Student: The target is a 14-3-3 domain-containing protein from Bdelloidea.

Target sequence: MRNQPNSLIANTNDGIGLGINSKKSTFTVEDHIFRARLAEKALRYEDMLVQMRNVLDLKKKLTADERNLLVVAYKNAVTTRRTAIRHLSVYCKKLDEAKLTQICEQYREEIANELWNLCQELLSNT

Starting nanobody: EVQLVESGGGLVQAGGSLRLSCVASGIDLELLEVAWYRQPPGNERDWVATIVLDRIKYADSVKGRFTVSRDNAKNTLYLQMNSLEPEDTATYYCWDIVNMIWGQGTLVTVSS

The two are predicted to dock like this:
């Protein structure tokens, strides 16, 4: 496993949104695919993407069905960020206090970083 | 269905300029994450630039010479190519990153 840029926080539970991926000792490729399909049915596309990233860690070539799941997960994750950024772009302009505007723009920029990174991952994995 | 159509390629002298267009249909281009690629004769496709919302990144080989811009009213992405070199000779493609759709390409030939 990858290590530990987070070794400073050795007792932190990685299960908070991402930790499940780092605890993959029991999941097979088929288990991750099934969980990805469950996440899709539940409209939880962040979880779906997490499972598909684990599939990519375990195998190099995806089947057509697996590739479709990966694309669906990325498309929805990208769409969520795109929508969030558009909403915040409107909202930030309504603020009339410099500190609040700065906080709003910083948060929007964090989401834009996520969007950018998702697109770079998609470019490298497809 | 989403379609991308490149145009504006042609023959140009070294040091010259050319502007390529990528027209999107079936979706607003503003909502797309797009990359420009090029395929030199006999070689693989090389990444040129990526645009996601208002962020743009360029390959080192074109940085400072190429500029990406977008005209949402015309649903068109542009690649302005300045100070062209013979090594820029290639078929240029736009790529819809998320939907994984290529355009048909437009040929640019830079003569010395």
């Amino acid at each position: 496993m990858r290590n530990q840029p987070n070794s400073l926080i050795a007792n932190t539970n990685d299960g908070i949104g991402l930790g499940i991926n780092s605890k993959k000792s029991t999941f097979t490729v088929e288990d991750h695919i099934f969980r990805a399909r469950l996440a899709e049915k539940a409209l939880r596309y962040e979880d779906m993407l997490v499972q598909m990233r684990n599939v990519l860690d375990l195998k190099k070539k995806l089947t057509a069905d697996e590739r479709n799941l990966l694309v669906v997960a990325y498309k929805n994750a990208v769409t969520t960020r795109r929508t969030a950024i558009r909403h915040l772009s409107v909202y930030c302009k309504k603020l009339d206090e410099a500190k609040l505007t700065q906080i709003c723009e910083q948060y929007r920029e964090e989401i834009a970083n996520e969007l950018w990174n998702l697109c770079q991952e998609l470019l490298s994995n497809t | 269905e989403v379609q991308l159509v490149e145009s504006g390629g042609g023959l140009v002298q070294a040091g010259g300029s050319l502007r390529l267009s990528c027209v999107a249909s079936g979706i607003d281009l503003e909502l797309l994450e797009v990359a420009w690629y090029r395929q030199p004769p006999g070689n693989e496709r090389d990444w040129v630039a990526t645009i996601v919302l208002d962020r743009i990144k360029y390959a080192d080989s074109v940085k400072g010479r190429f500029t990406v811009s977008r005209d949402n009213a015309k649903n068109t992405l542009y690649l302005q190519m300045n100070s062209l070199e013979p090594e820029d000779t290639a078929t240029y493609y736009c790529w819809d990153i998320v939907n994984m759709i290529w355009g048909q390409g437009t040929l640019v030939t830079v003569s010395s």

Structures are modelled, and each verdict on whether binding strengthens, weakens or holds comes from computation rather than measurement.

Numbering each chain sequentially, what does the nanobody swap M100→R do?

Tutor: It gives a predicted gain. In CDR3, M100 rests against the target's V71 and T126. Arginine keeps the V71 contact and hydrogen-bonds to T126, so its long stem and polar tip probably suit both neighbours. This mutant becomes the template, the best design so far, on which further swaps are made and judged.

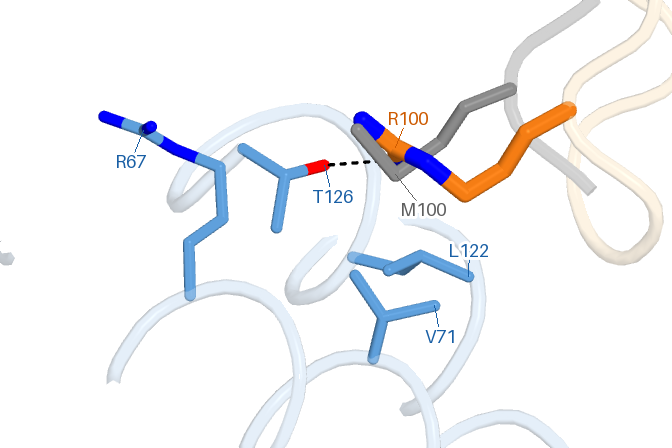
M100→R beside R67, V71, L122 and T126, with the old side chain gray, the new one orange and target residues blue. Only one of the repeated predictions is pictured each time, with dashes for its possible hydrogen bonds; only those that persist from model to model count as bonds in the text.

Student: What about L32→A in CDR1?

Tutor: Predicted affinity is about unchanged. Neither side chain makes steady contact with the target here, so trimming it presumably costs little. The template keeps L32.

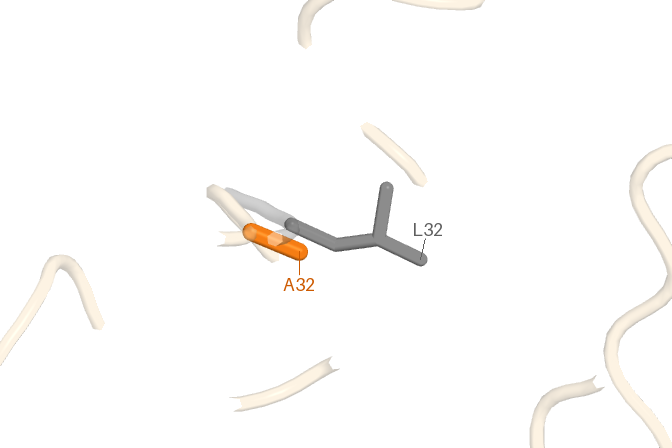
L32→A, with no target residue near enough to be drawn.

Student: And L29→F in CDR1 with I56→T in CDR2?

Tutor: The pair is predicted to be advantageous, and both enter the template. Position 29 has no steady target contact either way, and position 56 only grazes the target's W116. Elsewhere, the binder's A35 and I97 gain contacts with the target's L123 and C119 respectively, while the binder's L31 loses a backbone hydrogen bond to the target's R82. The benefit may be indirect, and neither swap can be credited alone.

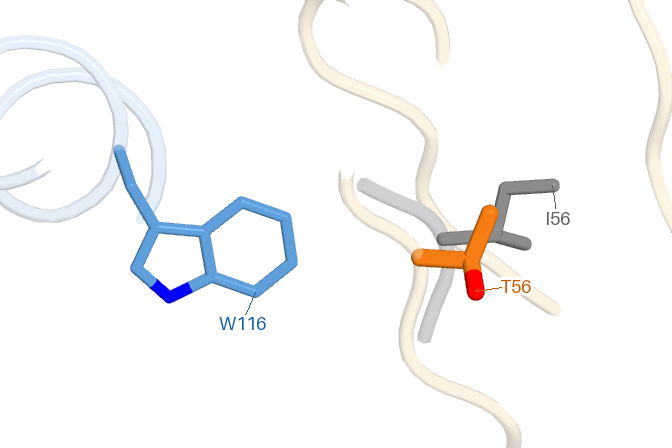
I56→T near the target's W116.

Student: How does R55→L in CDR2 fare with R100→Y?

Tutor: Predicted affinity decreases sharply. R55 forms a salt bridge with the target's E109, hydrogen-bonds to its backbone and to N113, and lies along A112, N113 and W116. Leucine retains only the W116 contact. Tyrosine at 100 touches the target's V71 and T126 but lacks the hydrogen bond. Lost polar bonds at either site could be responsible, and both arginines stay.

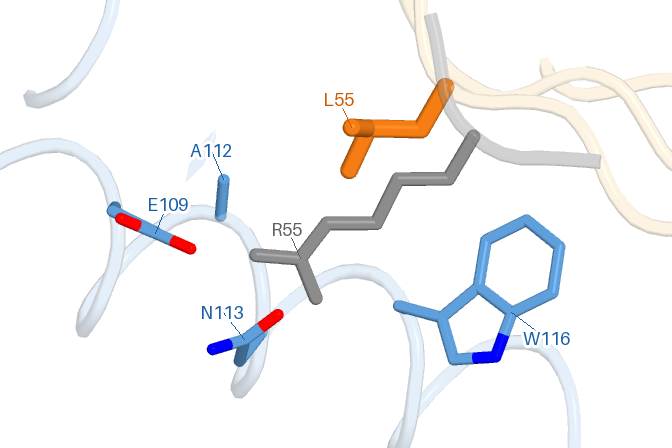
R55→L among the target's E109, A112, N113 and W116.

Student: Suppose those positions take R55→W and R100→I?

Tutor: That is a large predicted loss. Tryptophan meets the target's I85, A112 and W116, isoleucine meets V71 and T126, and the binder's W95 picks up the target's L123. But the arginines' salt bridge and hydrogen bonds are gone, and nonpolar contact apparently cannot replace them. The template stands.

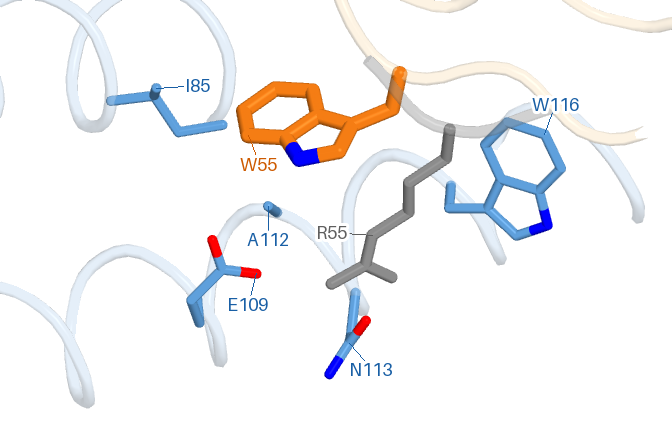
R55→W with the target's I85, E109, A112, N113 and W116.

Student: What happens with L32→Q and, in CDR3, I97→F?

Tutor: They are predicted to be very damaging, so neither is kept. In this template L32 touches the target's R82, as does glutamine. I97 fits against the target's C119, L122 and L123, whereas phenylalanine misses L122. The binder's A35 also loses L123, and a new salt bridge from its E30 to R82 does not rescue the mutant. A rigid ring may fit this hydrophobic patch poorly, though the glutamine could contribute.

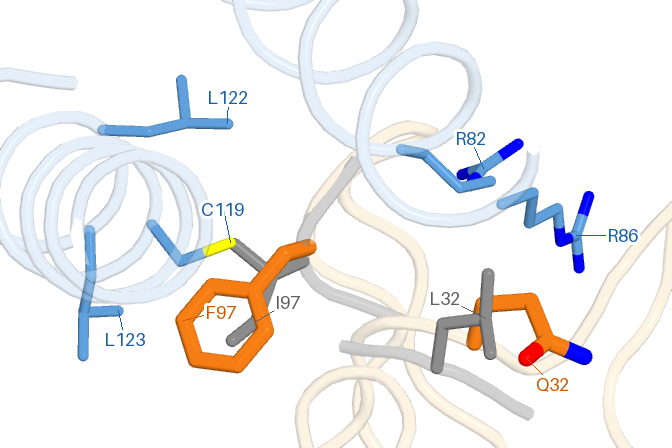
I97→F and L32→Q with the target's R82, R86, C119, L122 and L123.

Student: How about E33→P in CDR1 with T56→I?

Tutor: The combination is predicted to be tolerated, with no clear gain. Proline gives up E33's salt bridge to the target's R82 but touches R82 and C119. Position 56 still just brushes W116. The binder's D28 gains a salt bridge to the target's R86, and the backbones of D28 and L31 bond to R82, while some contacts with L115, C119 and L123 disappear. These changes may cancel out. The template is unchanged.

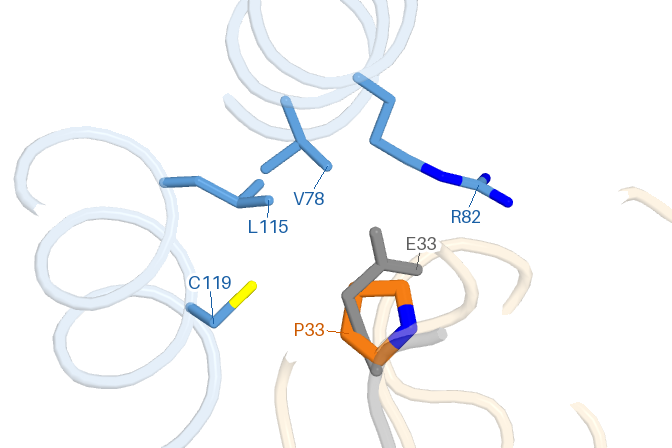
E33→P beside the target's V78, R82, L115 and C119.

Student: And R55→V with V98→Y in CDR3?

Tutor: A steep predicted loss follows, and both are dropped. In the template, V98 sits against the target's K75 and V78, and R55 holds E109 and N113. The mutant cannot be placed reliably on the target, so its contacts are unknown. Valine cannot make arginine's polar bonds and tyrosine may be too bulky, but these are inferences.

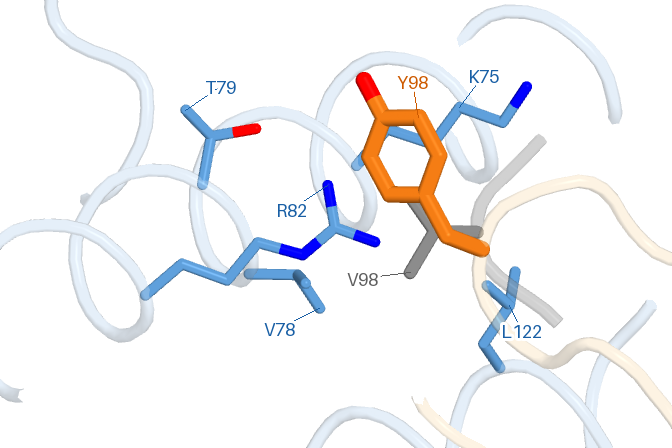
V98→Y with the target's K75, V78, T79, R82 and L122.

Student: What do T56→P and V98→I do together?

Tutor: Predicted affinity falls a long way, so the template remains. Isoleucine touches the target's K75 and V78 just as valine does, and proline still skims W116. The binder's R55 loses its close fit against N113, although new hydrogen bonds form elsewhere. The contacts explain little; proline might distort CDR2 next to R55.

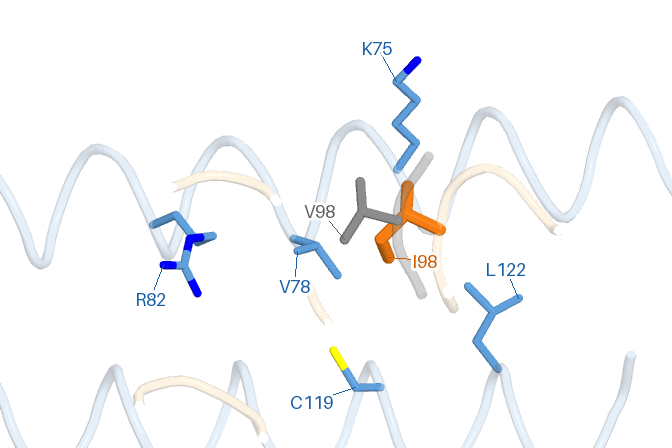
V98→I near the target's K75, V78, R82, C119 and L122.

Student: What of F29→W with R100→V?

Tutor: This mutant is predicted to be damaging and is set aside. Neither ring at 29 steadily contacts the target. Valine at 100 keeps the target's V71 but loses the hydrogen bond to T126. The binder's W95 and N99 gain contacts, evidently without compensating. That fits a preference for arginine at 100, although the tryptophan may share the blame.

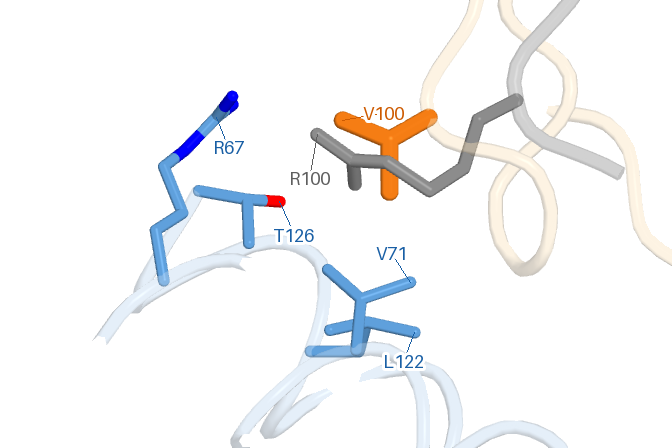
R100→V with the target's R67, V71, L122 and T126.

Student: And K57→Y in CDR2 with V98→L?

Tutor: Predicted affinity decreases, and neither is adopted. Tyrosine lies against the target's W116 as lysine does, and leucine keeps valine's partners, K75 and V78. The binder's N99 even gains a hydrogen bond to K75, so the contacts do not account for the loss.

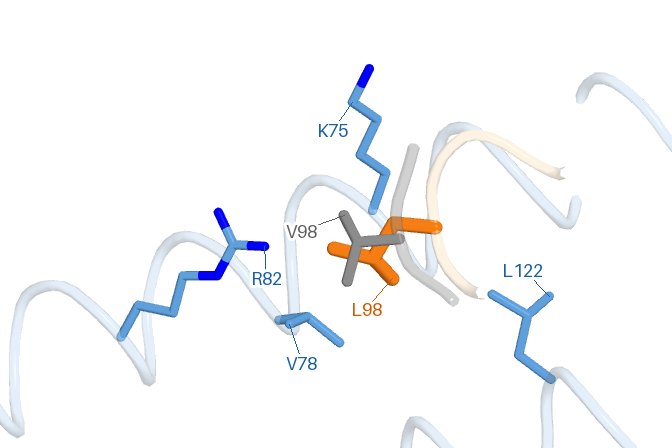
V98→L beside the target's K75, V78, R82 and L122.

Student: What does T56→N do alone?

Tutor: It is predicted to be tolerated. Both small polar side chains have only marginal contact with the target's W116, so little changes. The template keeps threonine.

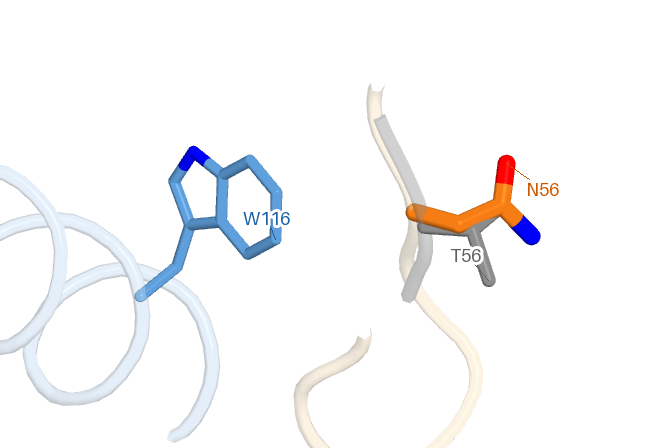
T56→N near the target's W116.

Student: How does E33→P fare with V98→Q?

Tutor: Predicted affinity increases, and this mutant becomes the template. Glutamine keeps valine's contacts with the target's K75 and V78, and its amide adds hydrogen bonds to the K75 backbone, T79 and R82. Proline loses E33's salt bridge but touches R82 and C119, while the binder's D28 now forms salt bridges with R82 and R86. The binder's A35 and L53 lose contact with L123 and L115. Since E33→P with T56→I was neutral, glutamine is a plausible contributor, but it may depend on the proline.

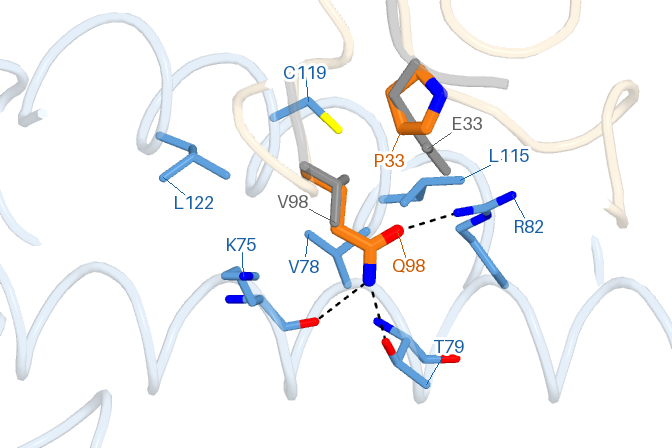
V98→Q and E33→P with the target's K75, V78, T79, R82, L115, C119 and L122.

Student: What follows from P33→H and Q98→V?

Tutor: The result is a large predicted loss, so P33 and Q98 stay. Histidine still touches the target's R82 and C119, but valine gives up glutamine's hydrogen bonds. The binder's D28 and L31 also lose their bonds to R82, though its E30 engages R82 and R86. Valine served in earlier templates, so histidine, perhaps by rearranging CDR1, probably adds to the damage.

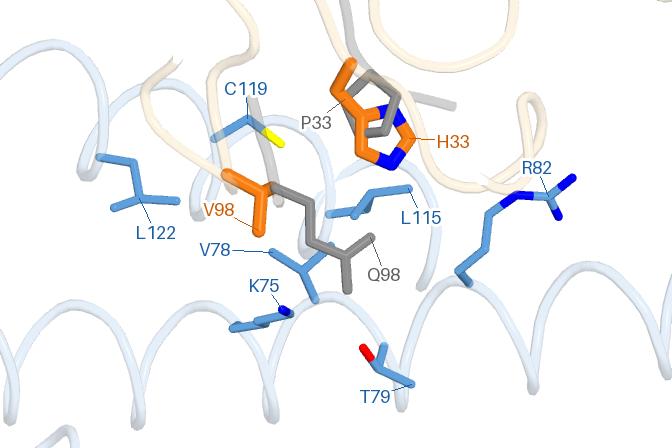
Q98→V and P33→H with the target's K75, V78, T79, R82, L115, C119 and L122.

Student: And L31→R with L32→M?

Tutor: Predicted affinity holds about level. Like leucine, arginine at 31 lies against the target's R82, I85 and R86 and bonds to R82 through its backbone. It also brings positive charge near R86, perhaps offset by the binder's L53 regaining the target's L115. Position 32 hardly reaches R82 either way. The template keeps both leucines.

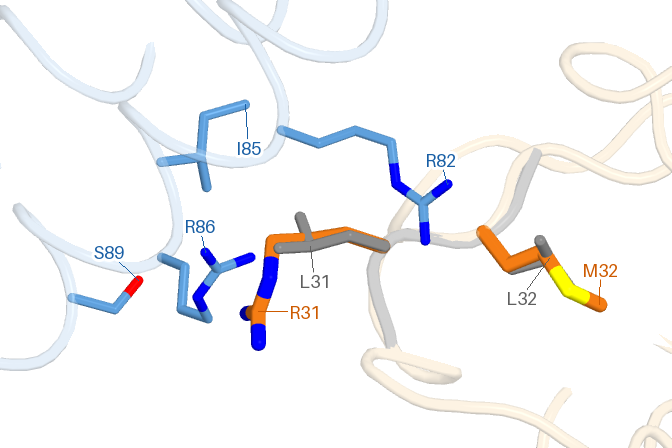
L31→R and L32→M near the target's R82, I85, R86 and S89.

Student: What about N99→D in CDR3?

Tutor: There is no clear predicted change. Asparagine only brushes the target's K75, while aspartate forms a salt bridge with it. The cost of stripping water from both charges may cancel the attraction. N99 stays.

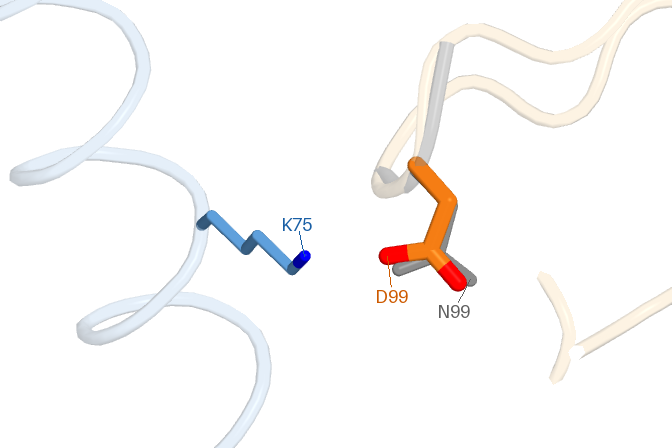
N99→D beside the target's K75.

Student: Which design is best overall?

Tutor: The template carrying L29→F, E33→P, I56→T, V98→Q and M100→R. Its modelled interface is confident, and it is predicted to bind far better than the start.

Final sequence: EVQLVESGGGLVQAGGSLRLSCVASGIDFELLPVAWYRQPPGNERDWVATIVLDRTKYADSVKGRFTVSRDNAKNTLYLQMNSLEPEDTATYYCWDIQNRIWGQGTLVTVSS

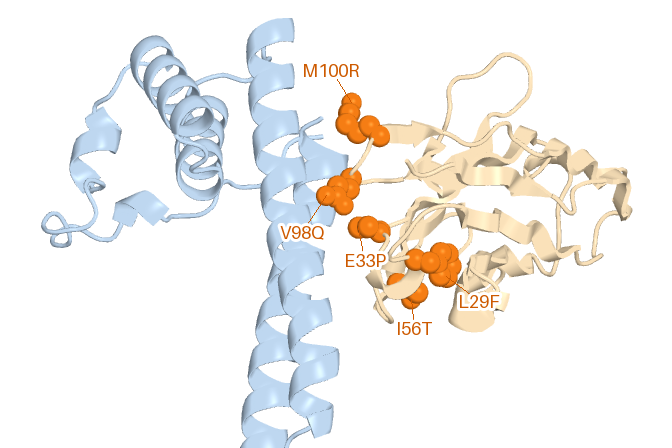
The final complex, with the target pale blue, the binder pale orange and side chains that differ from the start as orange spheres.

Student: What does this target want from a binder?

Tutor: The predictions favor a hydrophobic centre bordered by polar bonds on a mostly helical surface. The binder's T50, V52 and K57 cover the target's W116, with V52 also reaching L115 and C119, and the branched I97 fits against C119, L122 and L123.

Around that centre, they favor arginine at binder position 55 for the target's E109 and N113, glutamine at 98 for K75, T79 and R82, and arginine at 100 for V71 and T126, despite the like charge of R67 nearby. In CDR1, proline at 33 accompanies an acidic D28 facing the target's R82 and R86, and L31 adds a backbone bond.

They disfavor hydrophobic replacements for either arginine, larger nonpolar or aromatic residues at 98, phenylalanine at 97, tyrosine at 57, histidine at 33 and proline at 56, although each of these comes paired with another swap. Binder positions 32 and 99 accept some variation, and an extra salt bridge does not by itself ensure a predicted gain.